# A minibinder against a cystatin-B-like protein

The starting design is a helical minibinder of 79 residues, set against a cystatin-B-like protein from Clinocottus analis. The structures and effects described here are all computed predictions, with no binding measurements behind them.

Target sequence: MANKLLEWSGPRVDDLAGIQMICDEVRNEVEEWTGKTYVDYQAVKYINVKGFRYVVKVYCGEEDYIHLCLAQEPPCPGGKQMVHYVEQQRTKEDMLIAF

Starting binder: QSEEEFFKTVLYNYNYNLDYEELEEFVAALKTGESGNEDFDEVLRRLSDAQRAELIEVFERRLRIKREIRARRAARAAQ

Here is the predicted structure of the unmutated complex.
Amino acid sequence: MANKLLEWSGPRVDDLAGIQMICDEVRNEVEEWTGKTYVDYQAVKYINVKGFRYVVKVYCGEEDYIHLCLAQEPPCPGGKQMVHYVEQQRTKEDMLIAF
Amino acid sequence: QSEEEFFKTVLYNYNYNLDYEELEEFVAALKTGESGNEDFDEVLRRLSDAQRAELIEVFERRLRIKREIRARRAARAAQ
Repeated sequence: MANKLLEWSGPRVDDLAGIQMICDEVRNEVEEWTGKTYVDYQAVKYINVKGFRYVVKVYCGEEDYIHLCLAQEPPCPGGKQMVHYVEQQRTKEDMLIAF
Repeated sequence: QSEEEFFKTVLYNYNYNLDYEELEEFVAALKTGESGNEDFDEVLRRLSDAQRAELIEVFERRLRIKREIRARRAARAAQ
């Protein structure tokens, strides 16, 4: 508790090409989850949560954003990327929520 | 500026670092205005009403996500 206010930088926008590849890998699962076929599907920022977990803001066109909660299963090198949750109808400004 | 940085630090650090039970405790404290947890009470003293409302919205959203993931996992296991 005493050290819960450690300095933390905000969401990351570096290495988005790598994040995009992860998002592309699970795109079929995401489209199945949401019932939509996306034309625009662009990772724009993310957080990395411990244990190989990512939350990624994805732009889906026309001011539409979703947040993908992704984790490797098992949580180790070589694990398979899995979609744990999709938050729909997010805005550009909505915070990425750790899961 | 200093207060904005403090608010962002609380928002992002607690989003990243609080476990489920600590998060429930903090959300309850945000709603009632006190907690008996000295770290939370220090934070609560510095927050405006608007900041408290924002933290409640964000962290209840986090709690909802965690509950939904648990429920989906349980439903799959029952099949």

Binder helix 1 lies across both ends of the target chain, touching Leu5 and Trp8 near the N-terminus and Met95 to Ala98 in the tail. Helix 4 runs from that tail over the target's strand residues His84, Tyr85 and Glu87 to Trp33. Helices 2 and 3 add a salt bridge to target Lys4 and packing against Met1. Each round modifies the parent sequence, meaning the best binder so far.

## Helices 1 and 4

In round 1, Tyr16→Glu is predicted to diminish binding sharply. The tyrosine rests against target Val49, and the variant has no reliable placement. A carboxylate is probably a poor substitute for a ring beside that nonpolar side chain.

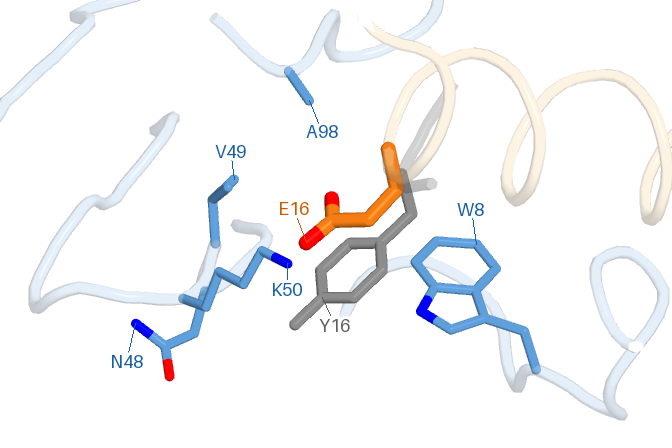
Tyr16→Glu, overlaid on the parent's pose near target Trp8 and Val49, with the old side chain gray, the new one orange and target residues blue. Dashes in these pictures mark polar contacts in a single prediction; a bond that most other predictions lack is treated as absent in the text.

Round 2 tries Arg72→Leu, and predicted affinity is much lower. Arg72 lies against target Trp33, where its long, flat-ended cation could suit the indole ring. Leucine has neither the reach nor the charge, and no dependable pose emerges.

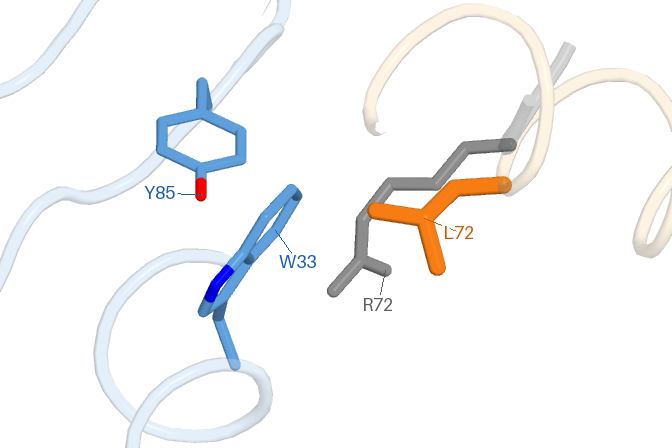
Arg72→Leu beside target Trp33 and Tyr85.

Asn13→Leu, in round 3, lowers predicted affinity. Asparagine touches target Leu5 and hydrogen-bonds to the backbone of Leu6. Leucine keeps Leu5 and adds Trp8, while binder Tyr16 finds the backbone of target Asn48. The extra bulk may fit poorly so close to the target's main chain.

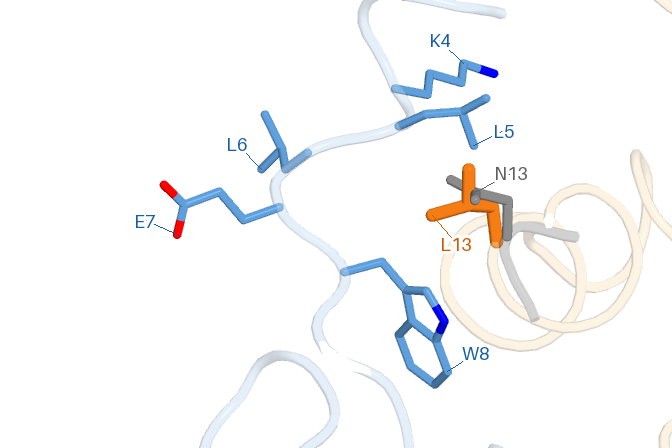
Asn13→Leu against target Leu5, Leu6 and Trp8.

Round 4 combines Ile65→Phe + Arg72→His, which is predicted to diminish binding greatly. Ile65 sits among target Tyr85, Glu87 and Ile97, where a ring might crowd, and histidine shortens the reach toward Trp33. The complex becomes uncertain, and the two effects cannot be separated.

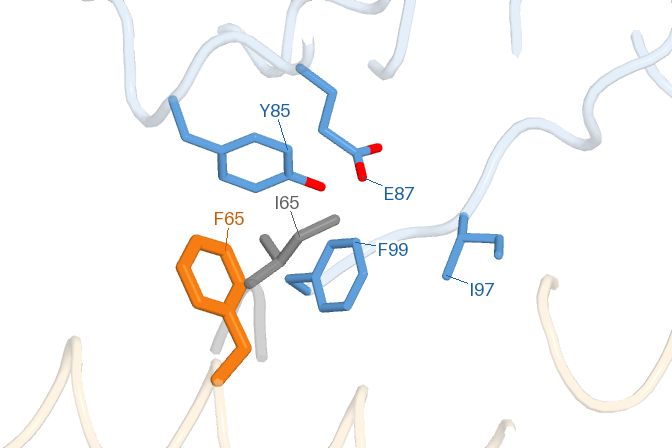
Ile65→Phe among target Tyr85, Glu87, Ile97 and Phe99.

With Tyr16→Trp in round 5, predicted affinity is lower. The larger ring leaves target Val49 for Trp8 and Ile47, and binder Asn13 gains a hydrogen bond to the backbone of target Leu5. Being aromatic is apparently not enough, and tyrosine's size or hydroxyl may matter too.

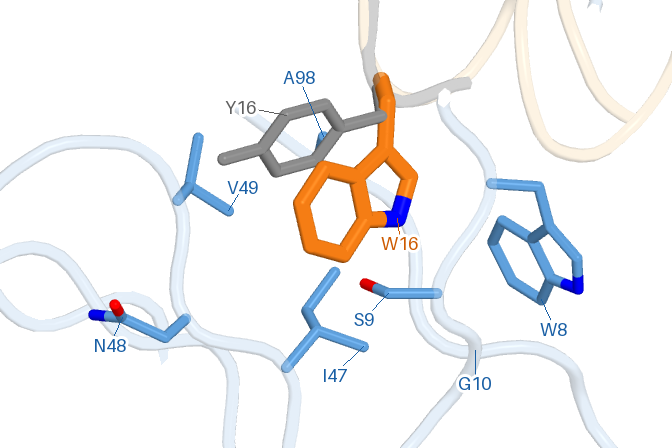
Tyr16→Trp near target Trp8, Ile47 and Val49.

Round 6, Asn13→Pro + Arg62→Phe, brings a steep fall in predicted affinity. Proline tends to disrupt a helix and cannot replace asparagine's hydrogen bond to target Leu6. Phenylalanine likewise cannot make arginine's bond to the backbone of target Ala98. Either change could explain why the binder finds no convincing position.

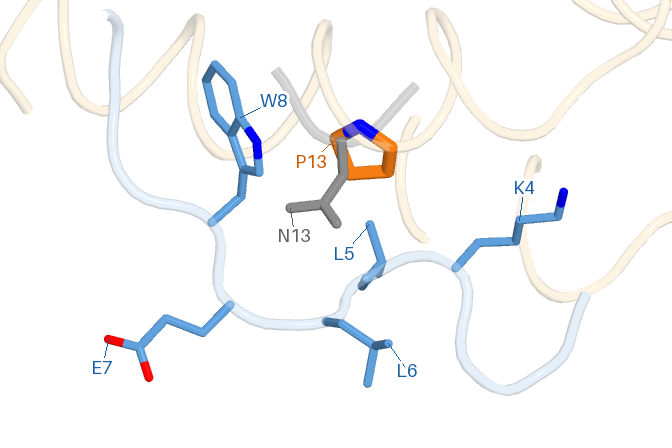
Asn13→Pro, overlaid on the parent's pose beside target Leu5, Leu6 and Trp8.

In round 7, Arg72→Trp is predicted to diminish binding severely. An indole could in principle stack on target Trp33, but the pose is again unresolved. Both aliphatic and aromatic replacements fare badly here, suggesting that arginine's charge or flexible length matters.

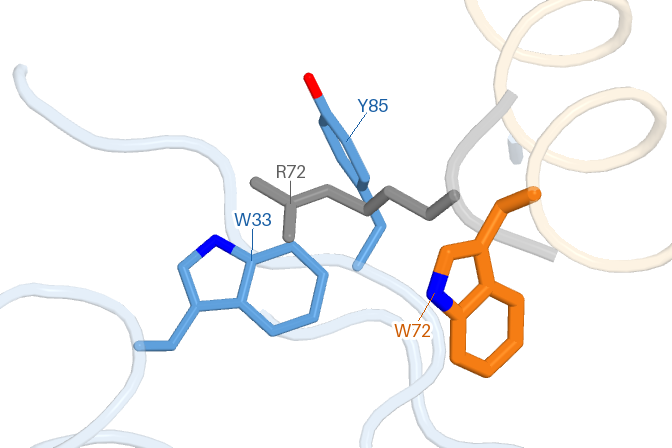
Arg72→Trp next to target Trp33 and Tyr85.

## Contacts with the target's termini

Round 8 makes Thr9→Val, and predicted affinity drops a long way. Threonine touches target Leu5, and valine has nearly the same shape, yet no trustworthy complex results. The hydroxyl may matter, though the contacts do not show how.

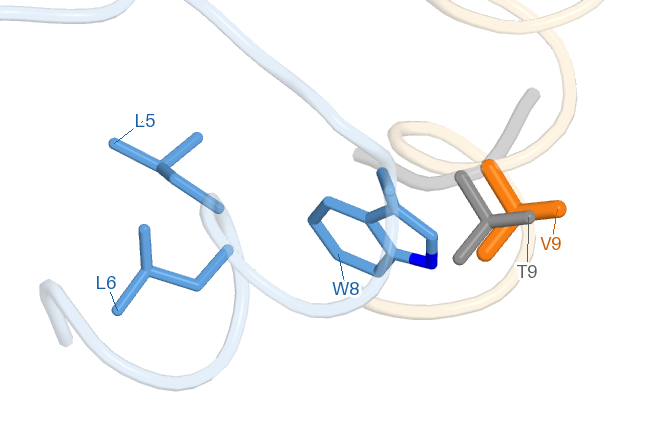
Thr9→Val near target Leu5, Leu6 and Trp8.

Tyr12→Arg, in round 9, is predicted to diminish binding. The tyrosine touches target Trp8, Pro11 and Met95, bridging the two ends of the chain, whereas arginine meets only Leu5. The binder shifts, gaining contacts with target Phe99, while its Leu11 and Asn15 come away from Met95. The ring probably helps hold helix 1 in register.

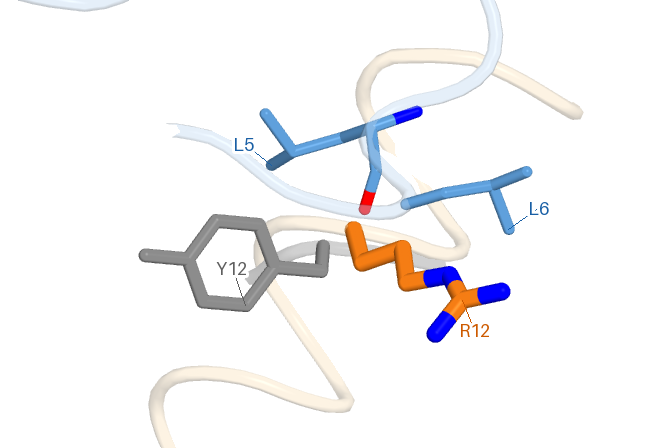
Tyr12→Arg near target Leu5 and Leu6, with the old binder superposed on the new pose.

For Arg62→Lys in round 10, predicted affinity is far lower. Lysine keeps the packing on target Ile97 and Ala98 and the backbone hydrogen bond, so the local contacts do not explain it. Elsewhere, binder Asn15 loses its bond to target Leu96, and Ile65 trades Ile97 for Phe99. The guanidinium may help seat the whole tail.

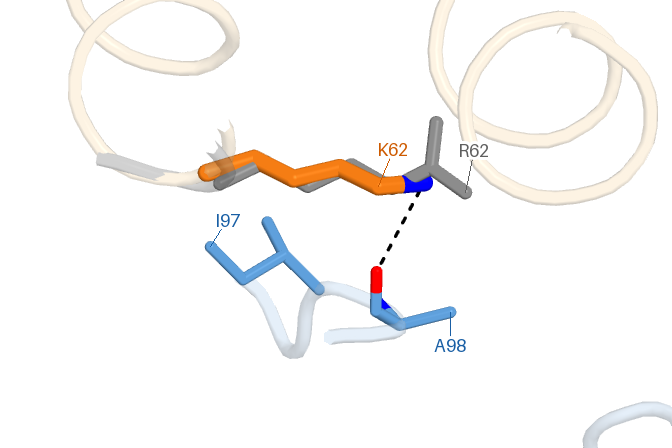
Arg62→Lys against target Ile97 and Ala98.

## Helix 1 and the loop after it

In round 11, Asp19→Glu is predicted to boost binding. Neither side chain at this loop position makes steady contact with the target, and binder Phe40 and Arg62 even lose packing on target Met1 and Ala98, respectively. The contacts leave the gain unexplained. This variant becomes the parent sequence.

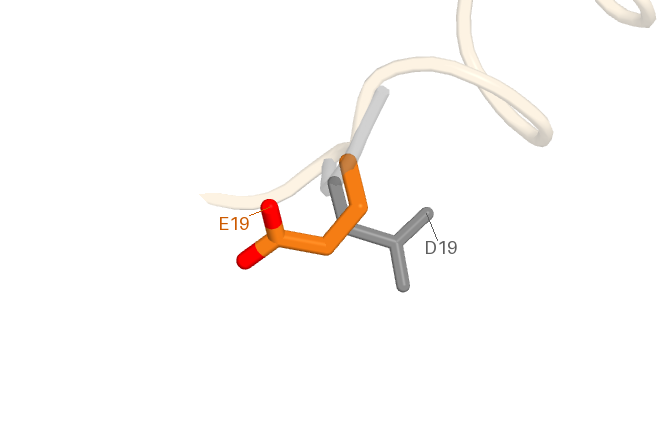
Asp19→Glu, with no target residue near enough to draw.

Round 12 tests Tyr14→Leu, and predicted affinity is much lower. Tyr14 touches target Leu5 in the starting design but has no persistent contact in the current parent, and leucine has none either. Binder Arg73 newly meets target His84, which hardly explains a loss. The ring might support the binder's own fold.

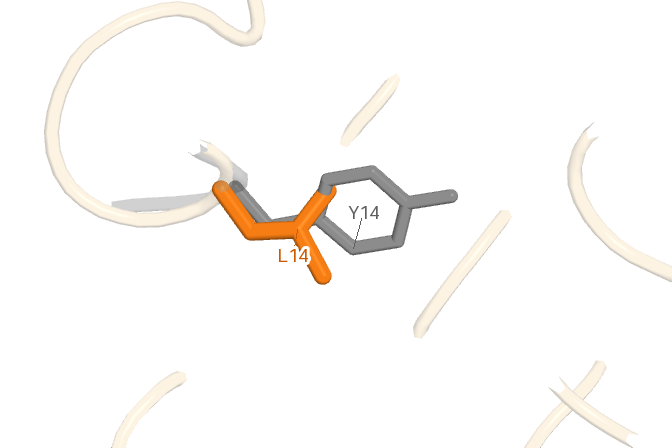
Tyr14→Leu, with no target residue close enough to show.

Round 13 pairs Asn13→Ala + Tyr16→Glu and gives lower predicted affinity. Alanine moves from target Leu5 to Leu6 and Trp8. Glutamate gives up Ile47, the tyrosine's partner in this parent, for packing on Trp8 and hydrogen bonds to Ser9 and Gly10. Meanwhile binder Arg61 loses target Met95 and Ile97, so the new N-terminal contacts may come at the tail's expense.

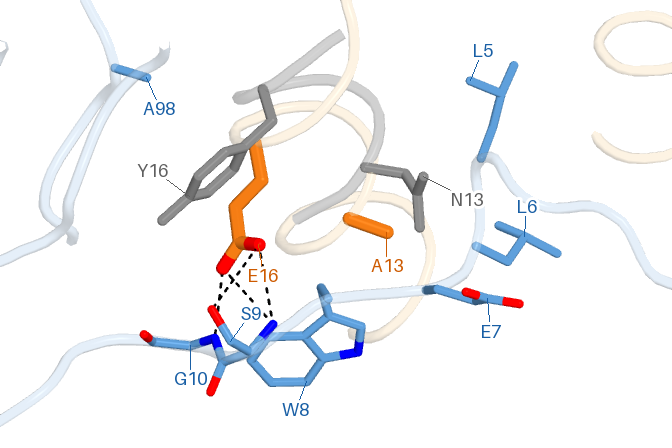
Asn13→Ala + Tyr16→Glu along target Leu5 to Gly10, with Ala98 also shown.

Leu11→Asn, in round 14, is predicted to diminish binding markedly. Leucine lies against target Met95, and the variant cannot be placed with confidence. A polar amide probably makes a poor partner for that greasy side chain.

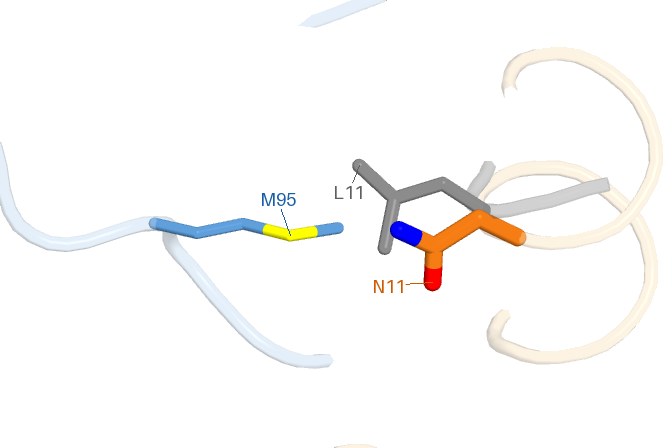
Leu11→Asn beside target Met95.

Round 15 applies Tyr16→Glu alone to the current parent, and predicted affinity is far lower. The contact with target Ile47 goes, and glutamate only grazes Trp8 and Ala98. Binder Ile65 and Ile69 also lose target Ile97 and His84, respectively. The loss is smaller in round 13, so Ala13 appears to help, at least alongside Glu16.

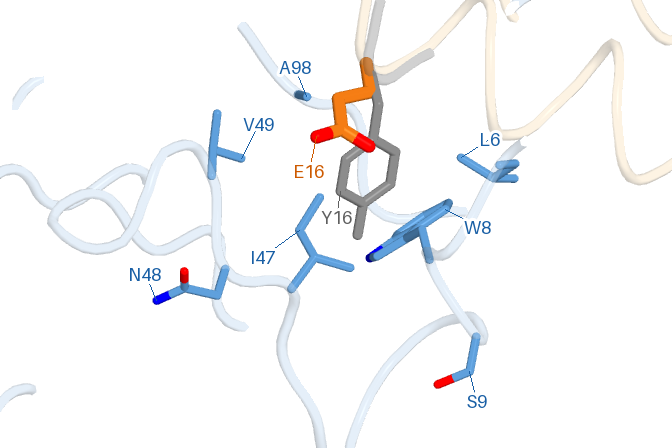
Tyr16→Glu near target Trp8, Ile47, Val49 and Ala98.

## Helix 3 and the contact helices

In round 16, Asp41→Ala leaves predicted affinity essentially unchanged. Neither residue holds a contact with the target, so this helix 3 charge seems dispensable. The parent sequence keeps its aspartate.

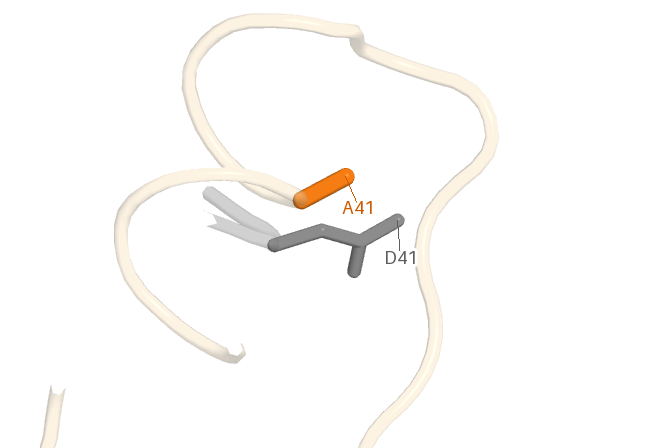
Asp41→Ala, with no target residue within drawing range.

With Asn13→Ala + Glu68→Asp in round 17, predicted affinity is higher. Alanine keeps target Leu5 and adds Trp8, and the shorter acid adds a hydrogen bond to its packing on Tyr85. Binder Val10, Tyr16 and Asn17 gain contacts with target Leu5, Ser9 and Lys4, respectively. A small residue at 13 may let helix 1 settle closer, but neither change is tested alone on this parent. Both are kept.

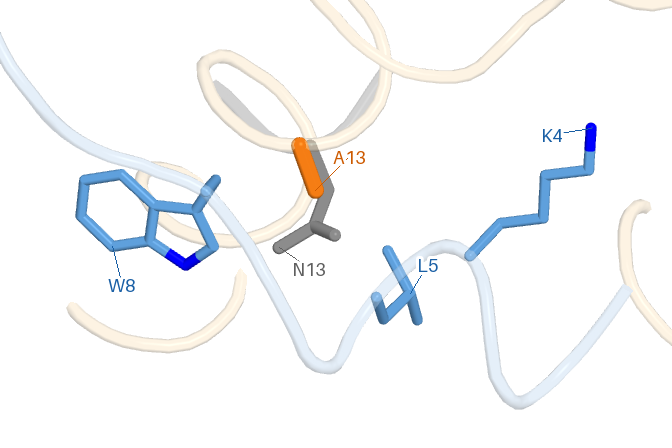
Asn13→Ala against target Lys4, Leu5 and Trp8.

## The interface as a whole

The best design carries Asn13→Ala + Asp19→Glu + Glu68→Asp. Its predicted affinity is much higher than that of the starting design, and its interface is modelled with confidence.

Final binder: QSEEEFFKTVLYAYNYNLEYEELEEFVAALKTGESGNEDFDEVLRRLSDAQRAELIEVFERRLRIKRDIRARRAARAAQ

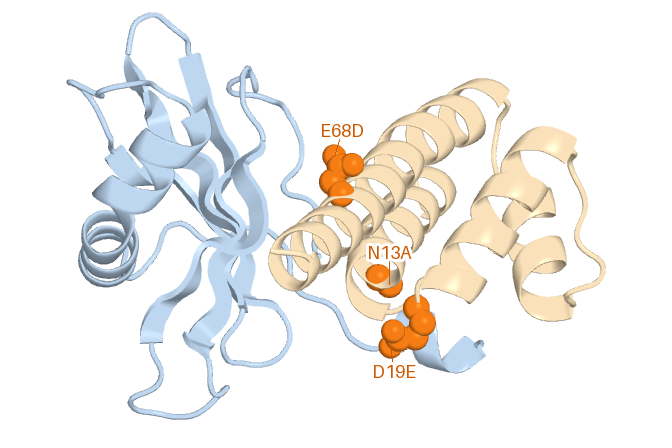
The final complex, with the target pale blue, the binder pale orange and the changed side chains as orange spheres.

The predictions favor a binder that holds both ends of the target chain together. On helix 1, that means Thr9 against target Leu5, a nonpolar Leu11 on Met95, and the Tyr12 ring spanning Trp8, Pro11 and Met95. Position 13 appears to suit a small side chain, at least when paired with Asp68. Tyrosine is preferred at 14, and at 16 beside target Ser9 and Val49. Binder Asn15, never varied, hydrogen-bonds to the tail's backbone.

On helix 4, the predictions favor arginine at 62 against the target's tail and at 72 against Trp33. Between them, binder Ile65 and Ile69 cover the surface around target Tyr85 and Asp68 hydrogen-bonds to it, while the unvaried Arg61 pairs with target Glu87. Away from the interface, glutamate is favored at binder position 19.

The changes to avoid are an acid or a larger ring at 16, leucine at 13 or 14, polar or charged replacements at 11 and 12, and nonpolar residues at 72. Even the conservative Thr9→Val and Arg62→Lys carry large predicted costs.